Design review of a nanobody against a SnoaL-like protein

The target was a SnoaL-like domain-containing protein from Pseudomonadota.

Target sequence: MNNAKQLLFAYLESIRDPRAAGALFADDGVLELPYLKSLGIDGRAQGPKAIEGFIASLLAKVPDFAFRNVRLLIETPEQVFAEYEVEALVPSTGKIYRQLYAGRLVARDGKILLLREALDTMAAAHAFSTAQPN

Starting nanobody, numbered sequentially along the chain: EVQLVESGGGVVQPGGSLRLSCAASGFTFSSYDMSWVRQAPGKGPEWVSSIQANDGRTLYADSVKGRFTISRDNSKNTLYLQMNSLRPEDTALYYCAKEGKYYPGIDYSSQGTLVTVSS

The predicted pose of the binder on its target:
């Protein structure tokens, strides 16, 4: 694994293996979902071990979480911007989490330095809560 | 506001046990997933364990699986970490953390309690 495109596909394909997904990141590498702040969440994890924990928590809530419909939109050897989707049951709410992510990945020395994702926070709030957002 | 206060850290010999407690206030404890994270000197943070609010399911990092047990007592607003068969590599500052309700991610974390396993 050595360029941004390869790292993105490895990450997306590894999402159901938190340790493997976390290991794709540099020691100072960051996974961040900055729009989660509107839900009261600091959506940032730095380093492979913290990222493993973040992904493990996601899989605990959405056991069938898997990415599909990956569309690579902008690509250089060092950066990629892509869209990718999830559609999976959230057992605790009985609702389907349906999401379109947009992700920018920055590669450094065959590792992920940054994966920064945007998402629809209303879709997240709806799927993960029994209360309706207004 | 949100407060998380740990206790139970200290110095222990290899093979020993410690039980960490984390008293929570300022939020509805029973509604939030909770985690333990540790940071060894000179290293980055390492996720240790999590427990879900919805069904009590527990998750562990491979490095502690079989030795550590996370639990919670919602009637006391308290999170626990039972650490058995401690090793020198478990030496770290241990934090408890409140996860976000509507998506995974640490919302708030404590100052930490030091665990030293001296060989």
């Amino acid at each position: 694994m050595n360029n941004a495109k390869q790292l993105l596909f490895a990450y997306l394909e590894s999402i159901r293996d938190p340790r493997a997904a976390g290991a794709l990141f540099a020691d100072d590498g960051v996974l961040e979902l900055p729009y989660l702040k509107s839900l009261g969440i600091d959506g940032r994890a730095q380093g492979p071990k913290a990222i493993e924990g973040f992904i493990a928590s996601l899989l605990a809530k959405v056991p069938d979480f898997a990415f599909r419909n990956v569309r690579l939109l902008i690509e250089t050897p060092e950066q990629v911007f892509a869209e990718y989707e999830v559609e999976a049951l959230v057992p605790s709410t009985g609702k389907i989490y349906r999401q379109l992510y947009a992700g920018r990945l920055v590669a450094r020395d065959g590792k992920i330095l940054l994966l920064r994702e945007a998402l629809d926070t209303m879709a997240a709030a709806h799927a993960f809560s029994t209360a309706q957002p207004n | 506001e949100v407060q998380l206060v740990e206790s139970g850290g200290g110095v222990v010999q290899p093979g020993g046990s410690l039980r960490l407690s984390c008293a929570a206030s300022g939020f509805t404890f029973s509604s939030y997933d909770m985690s333990w994270v540790r940071q060894a000197p000179g290293k980055g943070p390492e996720w240790v364990s999590s427990i879900q609010a919805n069904d009590g399911r527990t998750l562990y990092a491979d490095s502690v699986k079989g030795r550590f047990t996370i639990s919670r007592d919602n009637s006391k607003n308290t999170l626990y970490l039972q650490m058995n068969s401690l090793r020198p590599e478990d030496t770290a500052l241990y934090y408890c953390a409140k996860e976000g309700k509507y998506y995974p991610g640490i919302d708030y974390s404590s100052q930490g309690t030091l665990v030293t396993v001296s060989s």

All structures and effects on binding described here came from computational prediction, not laboratory measurement.

The first trial made the binder edit Asn54Asp in CDR2, where the asparagine rested against target Ser92. The variant was predicted to bind more loosely than the starting nanobody, which remained the working design. It could not be placed reliably on the target, so its contacts offered no explanation.

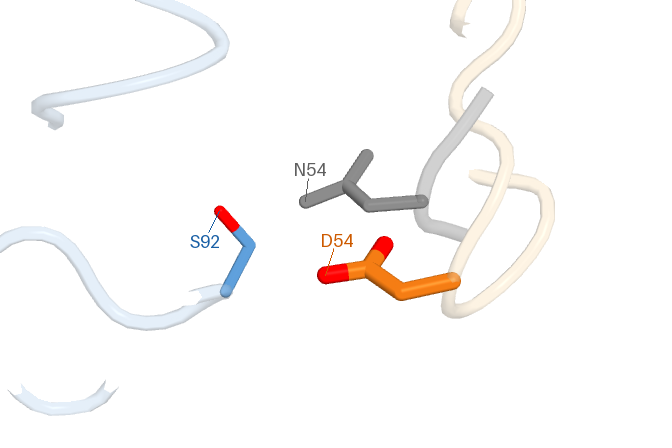
Binder Asn54Asp near target Ser92, with the old side chain in gray, the new one in orange and the target in blue. These views use one predicted model apiece and draw its polar contacts as dashes; the text follows the consensus of the predictions, so the two can differ.

Glu99Met, at the start of the binder's CDR3, replaced a glutamate that hydrogen-bonded to target Ser57. The edit was expected to raise affinity greatly and was carried forward. Methionine only grazed Ser57, but binder Pro104 gained contact with target Phe128. Removing a charge beside a largely nonpolar interface may have let the loop settle more favorably.

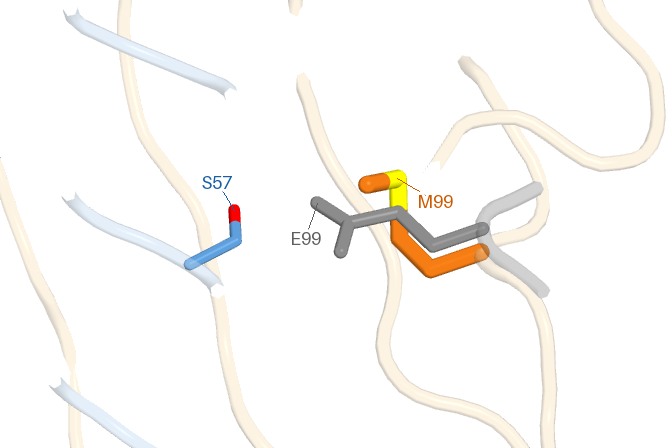
Binder Glu99Met with target Ser57.

Tyr102Met changed a CDR3 residue that lay against target Leu39, Ala125 and Ser129. The predicted effect was much weaker binding, and tyrosine stayed. Methionine still reached Leu39 and Ala125 but lost Ser129, suggesting that a flexible chain covered this patch less well than a broad ring.

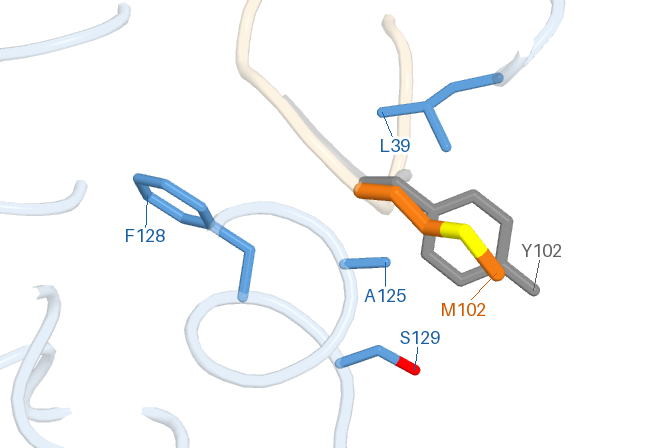
Binder Tyr102Met with target Leu39, Ala125, Phe128 and Ser129.

Tyr103Lys altered the next binder residue, which nestled among target Leu33, Leu36, Phe54, Leu119, Ala124 and Phe128 and hydrogen-bonded to target Tyr101. The binder's modelled grip loosened sharply, and the edit was dropped. No dependable pose emerged, probably because lysine removed the ring and brought a charge to a hydrophobic pocket.

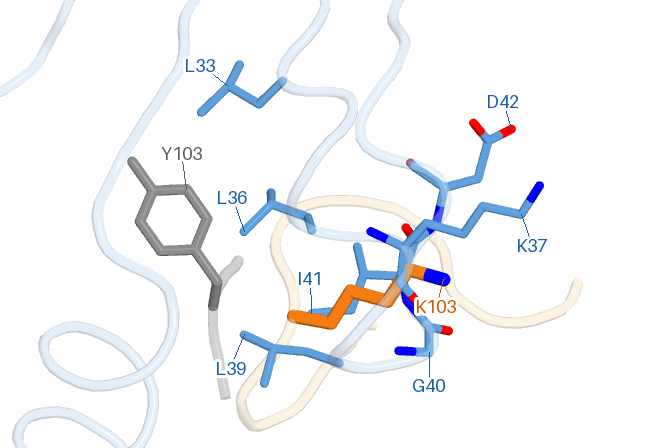
Binder Tyr103Lys, laid onto the earlier design's pose, with target residues including Leu33, Leu36 and Ile41.

Gly100Met added a side chain where the binder's CDR3 only brushed target Ile41. Modeling suggested a large loss of affinity, so glycine was retained. The variant's placement was uncertain. There may have been too little room for methionine, or the loop may have needed glycine's backbone freedom.

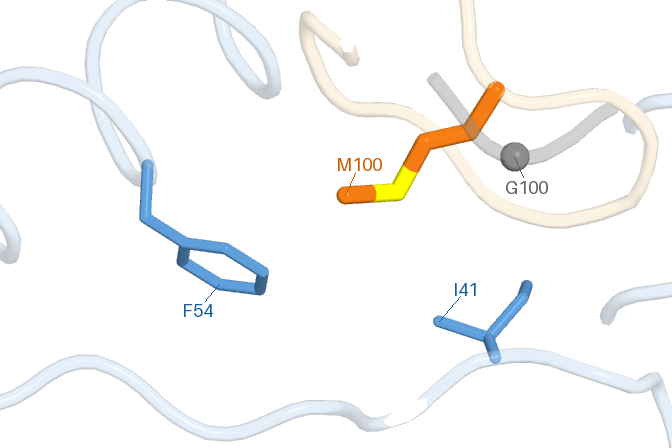
Binder Gly100Met with target Ile41 and Phe54.

Ser50Gly removed a small binder side chain at the edge of CDR2 that lightly touched target Ser57. The variant was predicted to bind far more loosely than the working design and was set aside. It had no reliable pose. So faint a contact hardly explained the loss, though glycine may have destabilized the strand supporting the loop.

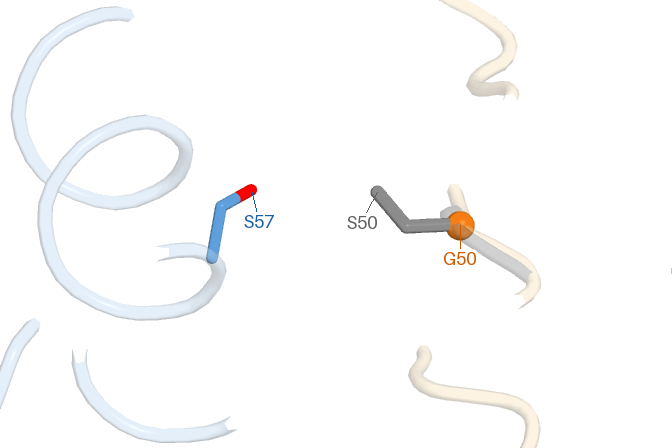
Binder Ser50Gly, laid onto the earlier design's pose, with target Ser57.

Tyr103Phe removed the hydroxyl through which the binder's pocket-filling ring bonded to target Tyr101. The edit was expected to leave affinity about the same, and the working design kept tyrosine. Phenylalanine held contacts with target Leu36, Phe54 and Phe128 without the hydrogen bond, which implied that the ring mattered more than its hydroxyl.

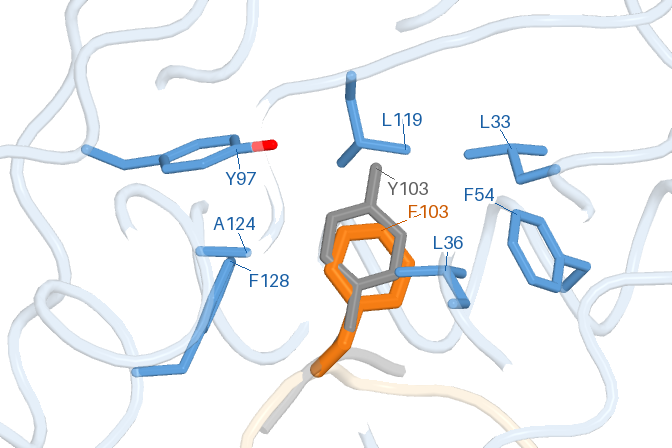
Binder Tyr103Phe with target residues including Leu36, Phe54 and Phe128.

Pro104Glu replaced a CDR3 proline seated against target Ser57, Leu58, Lys61 and Phe128. The computed effect was much weaker binding, and proline stayed. Despite the nearby lysine, the glutamate variant found no convincing pose. It probably lost both nonpolar packing and the backbone restraint that proline gave the loop.

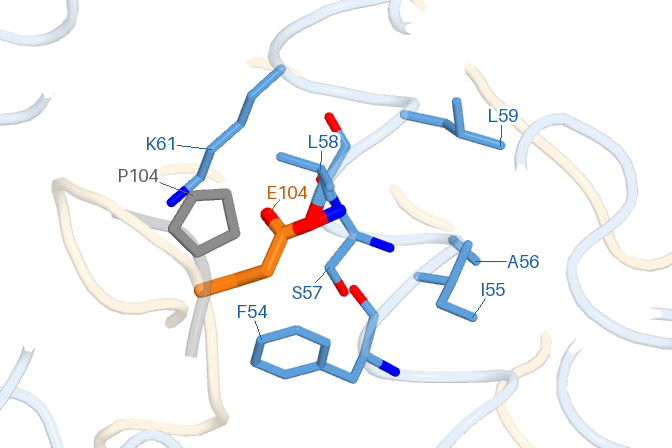
Binder Pro104Glu with target residues including Ser57, Leu58 and Lys61.

Ile106Gln changed a CDR3 residue whose backbone hydrogen-bonded to the backbone of target Asp42. The binder's predicted hold became far looser, and the edit was discarded. The backbone bond survived, so the contacts did not explain the result. Isoleucine may instead have helped to shape the binder's own loop.

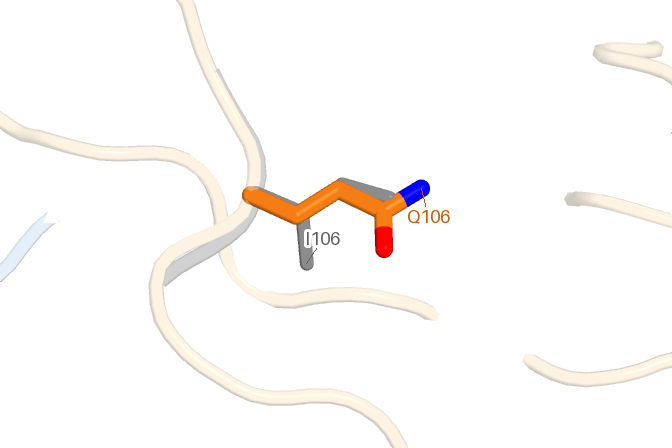
Binder Ile106Gln, with no target residue close enough to be drawn.

Gly100Ile put a branched side chain on the binder glycine that skimmed target Ile41. Modeling indicated that the binder lost much of its affinity, and glycine again remained. As with methionine, the pose was unresolved. Both results fitted a need for little bulk or for a backbone shape favored by glycine.

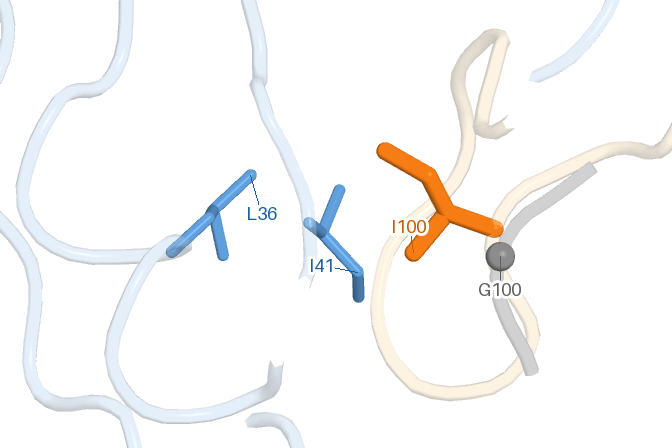
Binder Gly100Ile with target Leu36 and Ile41.

Tyr103Ala cut back the binder ring that sat among target Leu36, Phe54, Phe128 and their neighbors. Binding was predicted to be far looser than for the working design, which was left unchanged. The variant could not be positioned with confidence. Since phenylalanine had been tolerated, the likely cause was that a methyl group left the pocket unfilled.

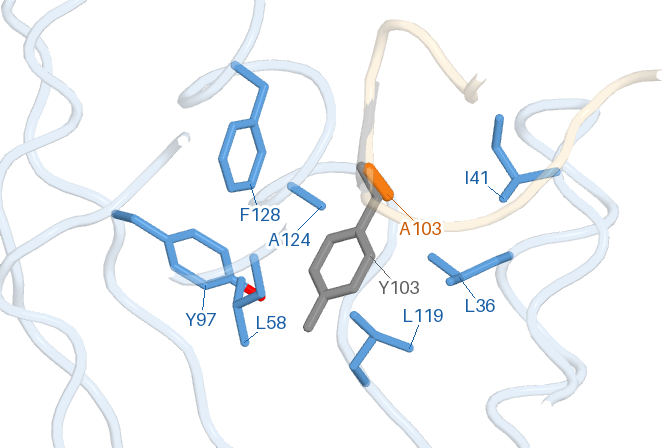
Binder Tyr103Ala with target residues including Leu36, Leu119, Ala124 and Phe128.

Ile106Met placed an unbranched, nonpolar side chain at the binder's backbone link to target Asp42. The edit was expected to lower affinity greatly and was not kept. No trustworthy pose resulted, suggesting that hydrophobic character alone could not stand in for isoleucine's shape.

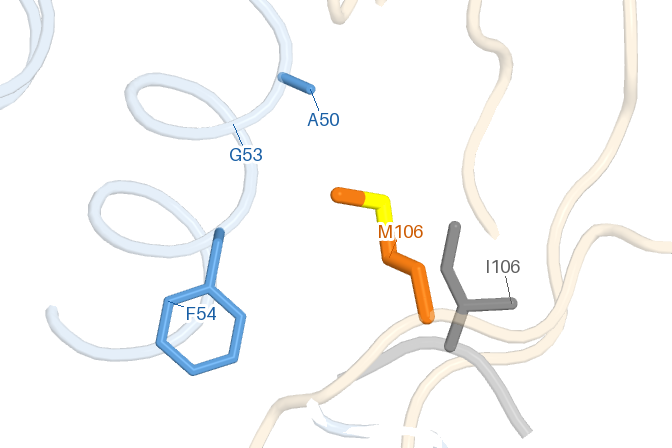
Binder Ile106Met with target Ala50, Gly53 and Phe54.

Ala53Pro changed a CDR2 residue that had no consistent contact with the target. The predicted effect was much weaker binding, so alanine stayed. Proline made only a glancing contact with target Lys61, which did not account for the loss. Its constrained backbone may have distorted the loop.

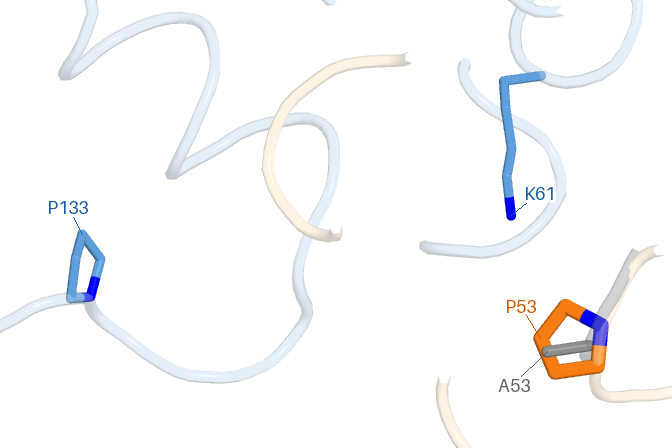
Binder Ala53Pro with target Lys61 and Pro133.

Gln52Ile replaced a CDR2 glutamine that just reached target Ala60 and Lys61. The binder's modelled grip tightened, and the edit joined Glu99Met in the working design. Isoleucine sat firmly against Ala60. A compact nonpolar side chain probably suited that methyl group on the target helix better than a flexible amide did.

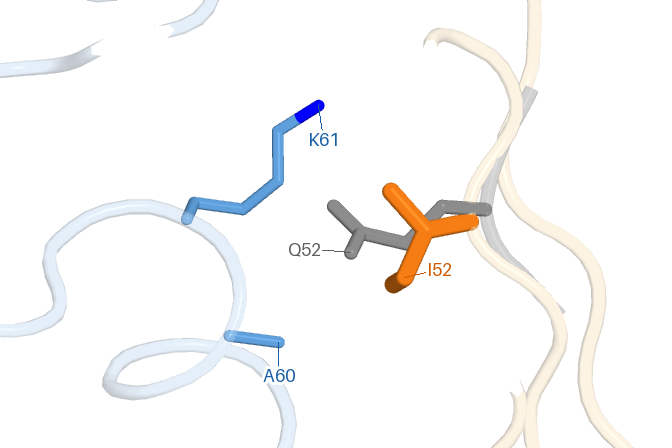
Binder Gln52Ile with target Ala60 and Lys61.

Asn54Asp was tried again, now in a binder carrying Met99 and Ile52, with the asparagine still against target Ser92. Modeling suggested a gain in affinity, and the edit was carried forward. Aspartate kept the Ser92 contact and formed a salt bridge with target Lys61, although binder Glu46 lost its salt bridge with target Lys49. The same edit had fared worse in the starting design, so one or both intervening edits may have positioned CDR2 for the new charge pairing.

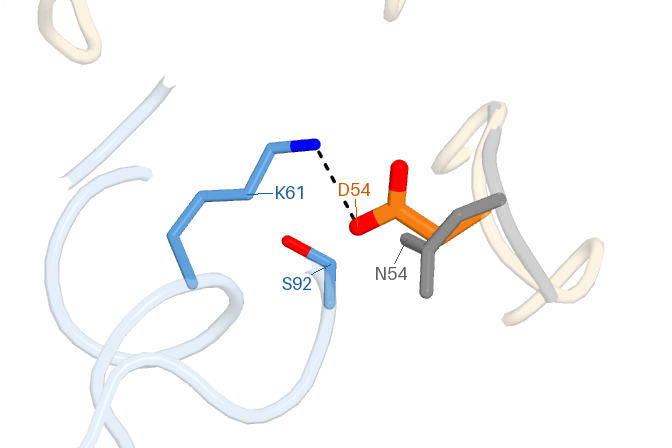
Binder Asn54Asp with target Lys61 and Ser92.

Ile106Thr put a smaller, polar side chain where the binder's backbone paired with target Asp42. The variant was predicted to be on par with the working design, which kept isoleucine. The backbone bond persisted. Threonine branches at the beta carbon, as isoleucine does and glutamine and methionine do not, so that feature may have preserved the loop's shape.

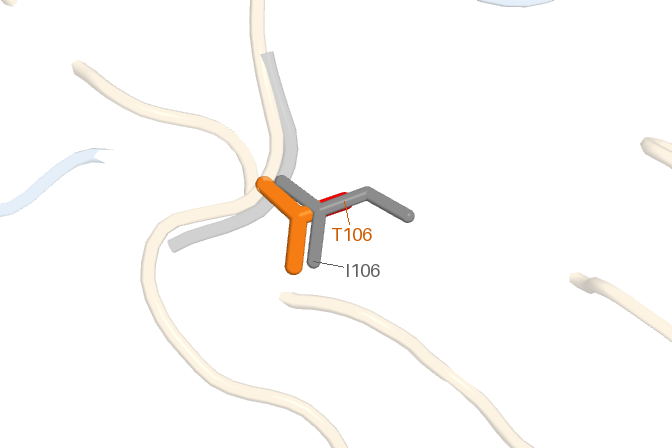
Binder Ile106Thr, with no target residue near enough to be shown.

Ile106Leu exchanged the same binder residue, still backbone-bonded to target Asp42, for its isomer. The edit was expected to reduce affinity greatly and was dropped. The backbone bond remained and binder Glu46 regained its salt bridge with target Lys49, so the contacts did not explain the loss. Leucine branches one carbon farther out, which supported the inference that beta branching mattered.

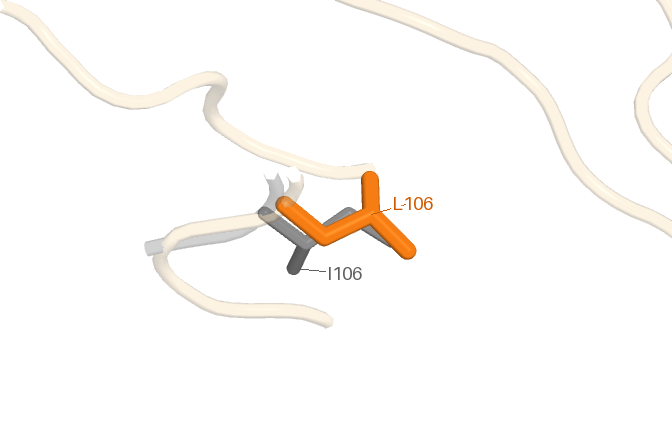
Binder Ile106Leu, with no target residue within drawing range.

The best design overall carried Glu99Met, Gln52Ile and Asn54Asp. It was predicted to bind far better than the starting nanobody, and its interface was modelled with confidence.

Final sequence: EVQLVESGGGVVQPGGSLRLSCAASGFTFSSYDMSWVRQAPGKGPEWVSSIIADDGRTLYADSVKGRFTISRDNSKNTLYLQMNSLRPEDTALYYCAKMGKYYPGIDYSSQGTLVTVSS

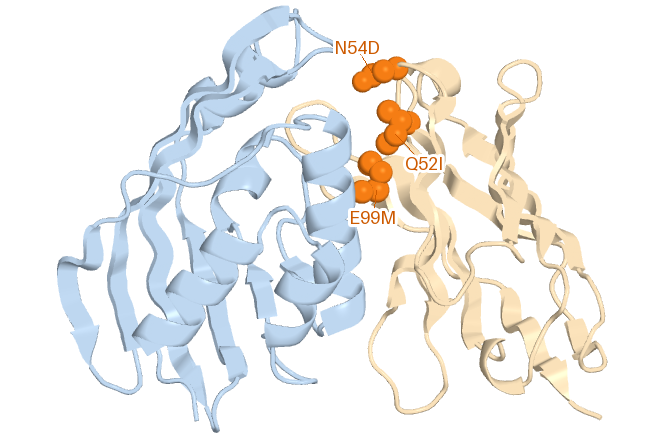
The whole final complex, with the target in pale blue, the binder in pale orange and the side chains from Gln52Ile, Asn54Asp and Glu99Met as orange spheres.

The predictions favored an interface built around the binder's CDR3. Position 103 needed an aromatic ring, tyrosine or phenylalanine, in the pocket lined by target Leu36, Phe54 and Phe128. Binder Tyr102 and Pro104 covered the surface on either side. Around them, the models preferred methionine over glutamate at 99, glycine at 100, and a beta-branched residue at 106, whose backbone paired with target Asp42.

In CDR2, they favored nonpolar Ile52 against target Ala60 and, once Met99 and Ile52 were present, acidic Asp54 beside target Lys61. Binder Asp33 also paired with Lys61, binder Asp62 paired with target Arg19, and binder Trp47 lay along the target helix at Glu52, Gly53 and Ala56, though no trial tested these three positions.

The changes to avoid in the binder, by these predictions, were loss of the ring at 102 or 103, lysine at 103, glutamate at 104, bulk at 100, glycine at 50, proline at 53, and glutamine, methionine or leucine at 106. Several of those positions hardly touched the target, so sparse contact was a poor sign that a residue was free to change.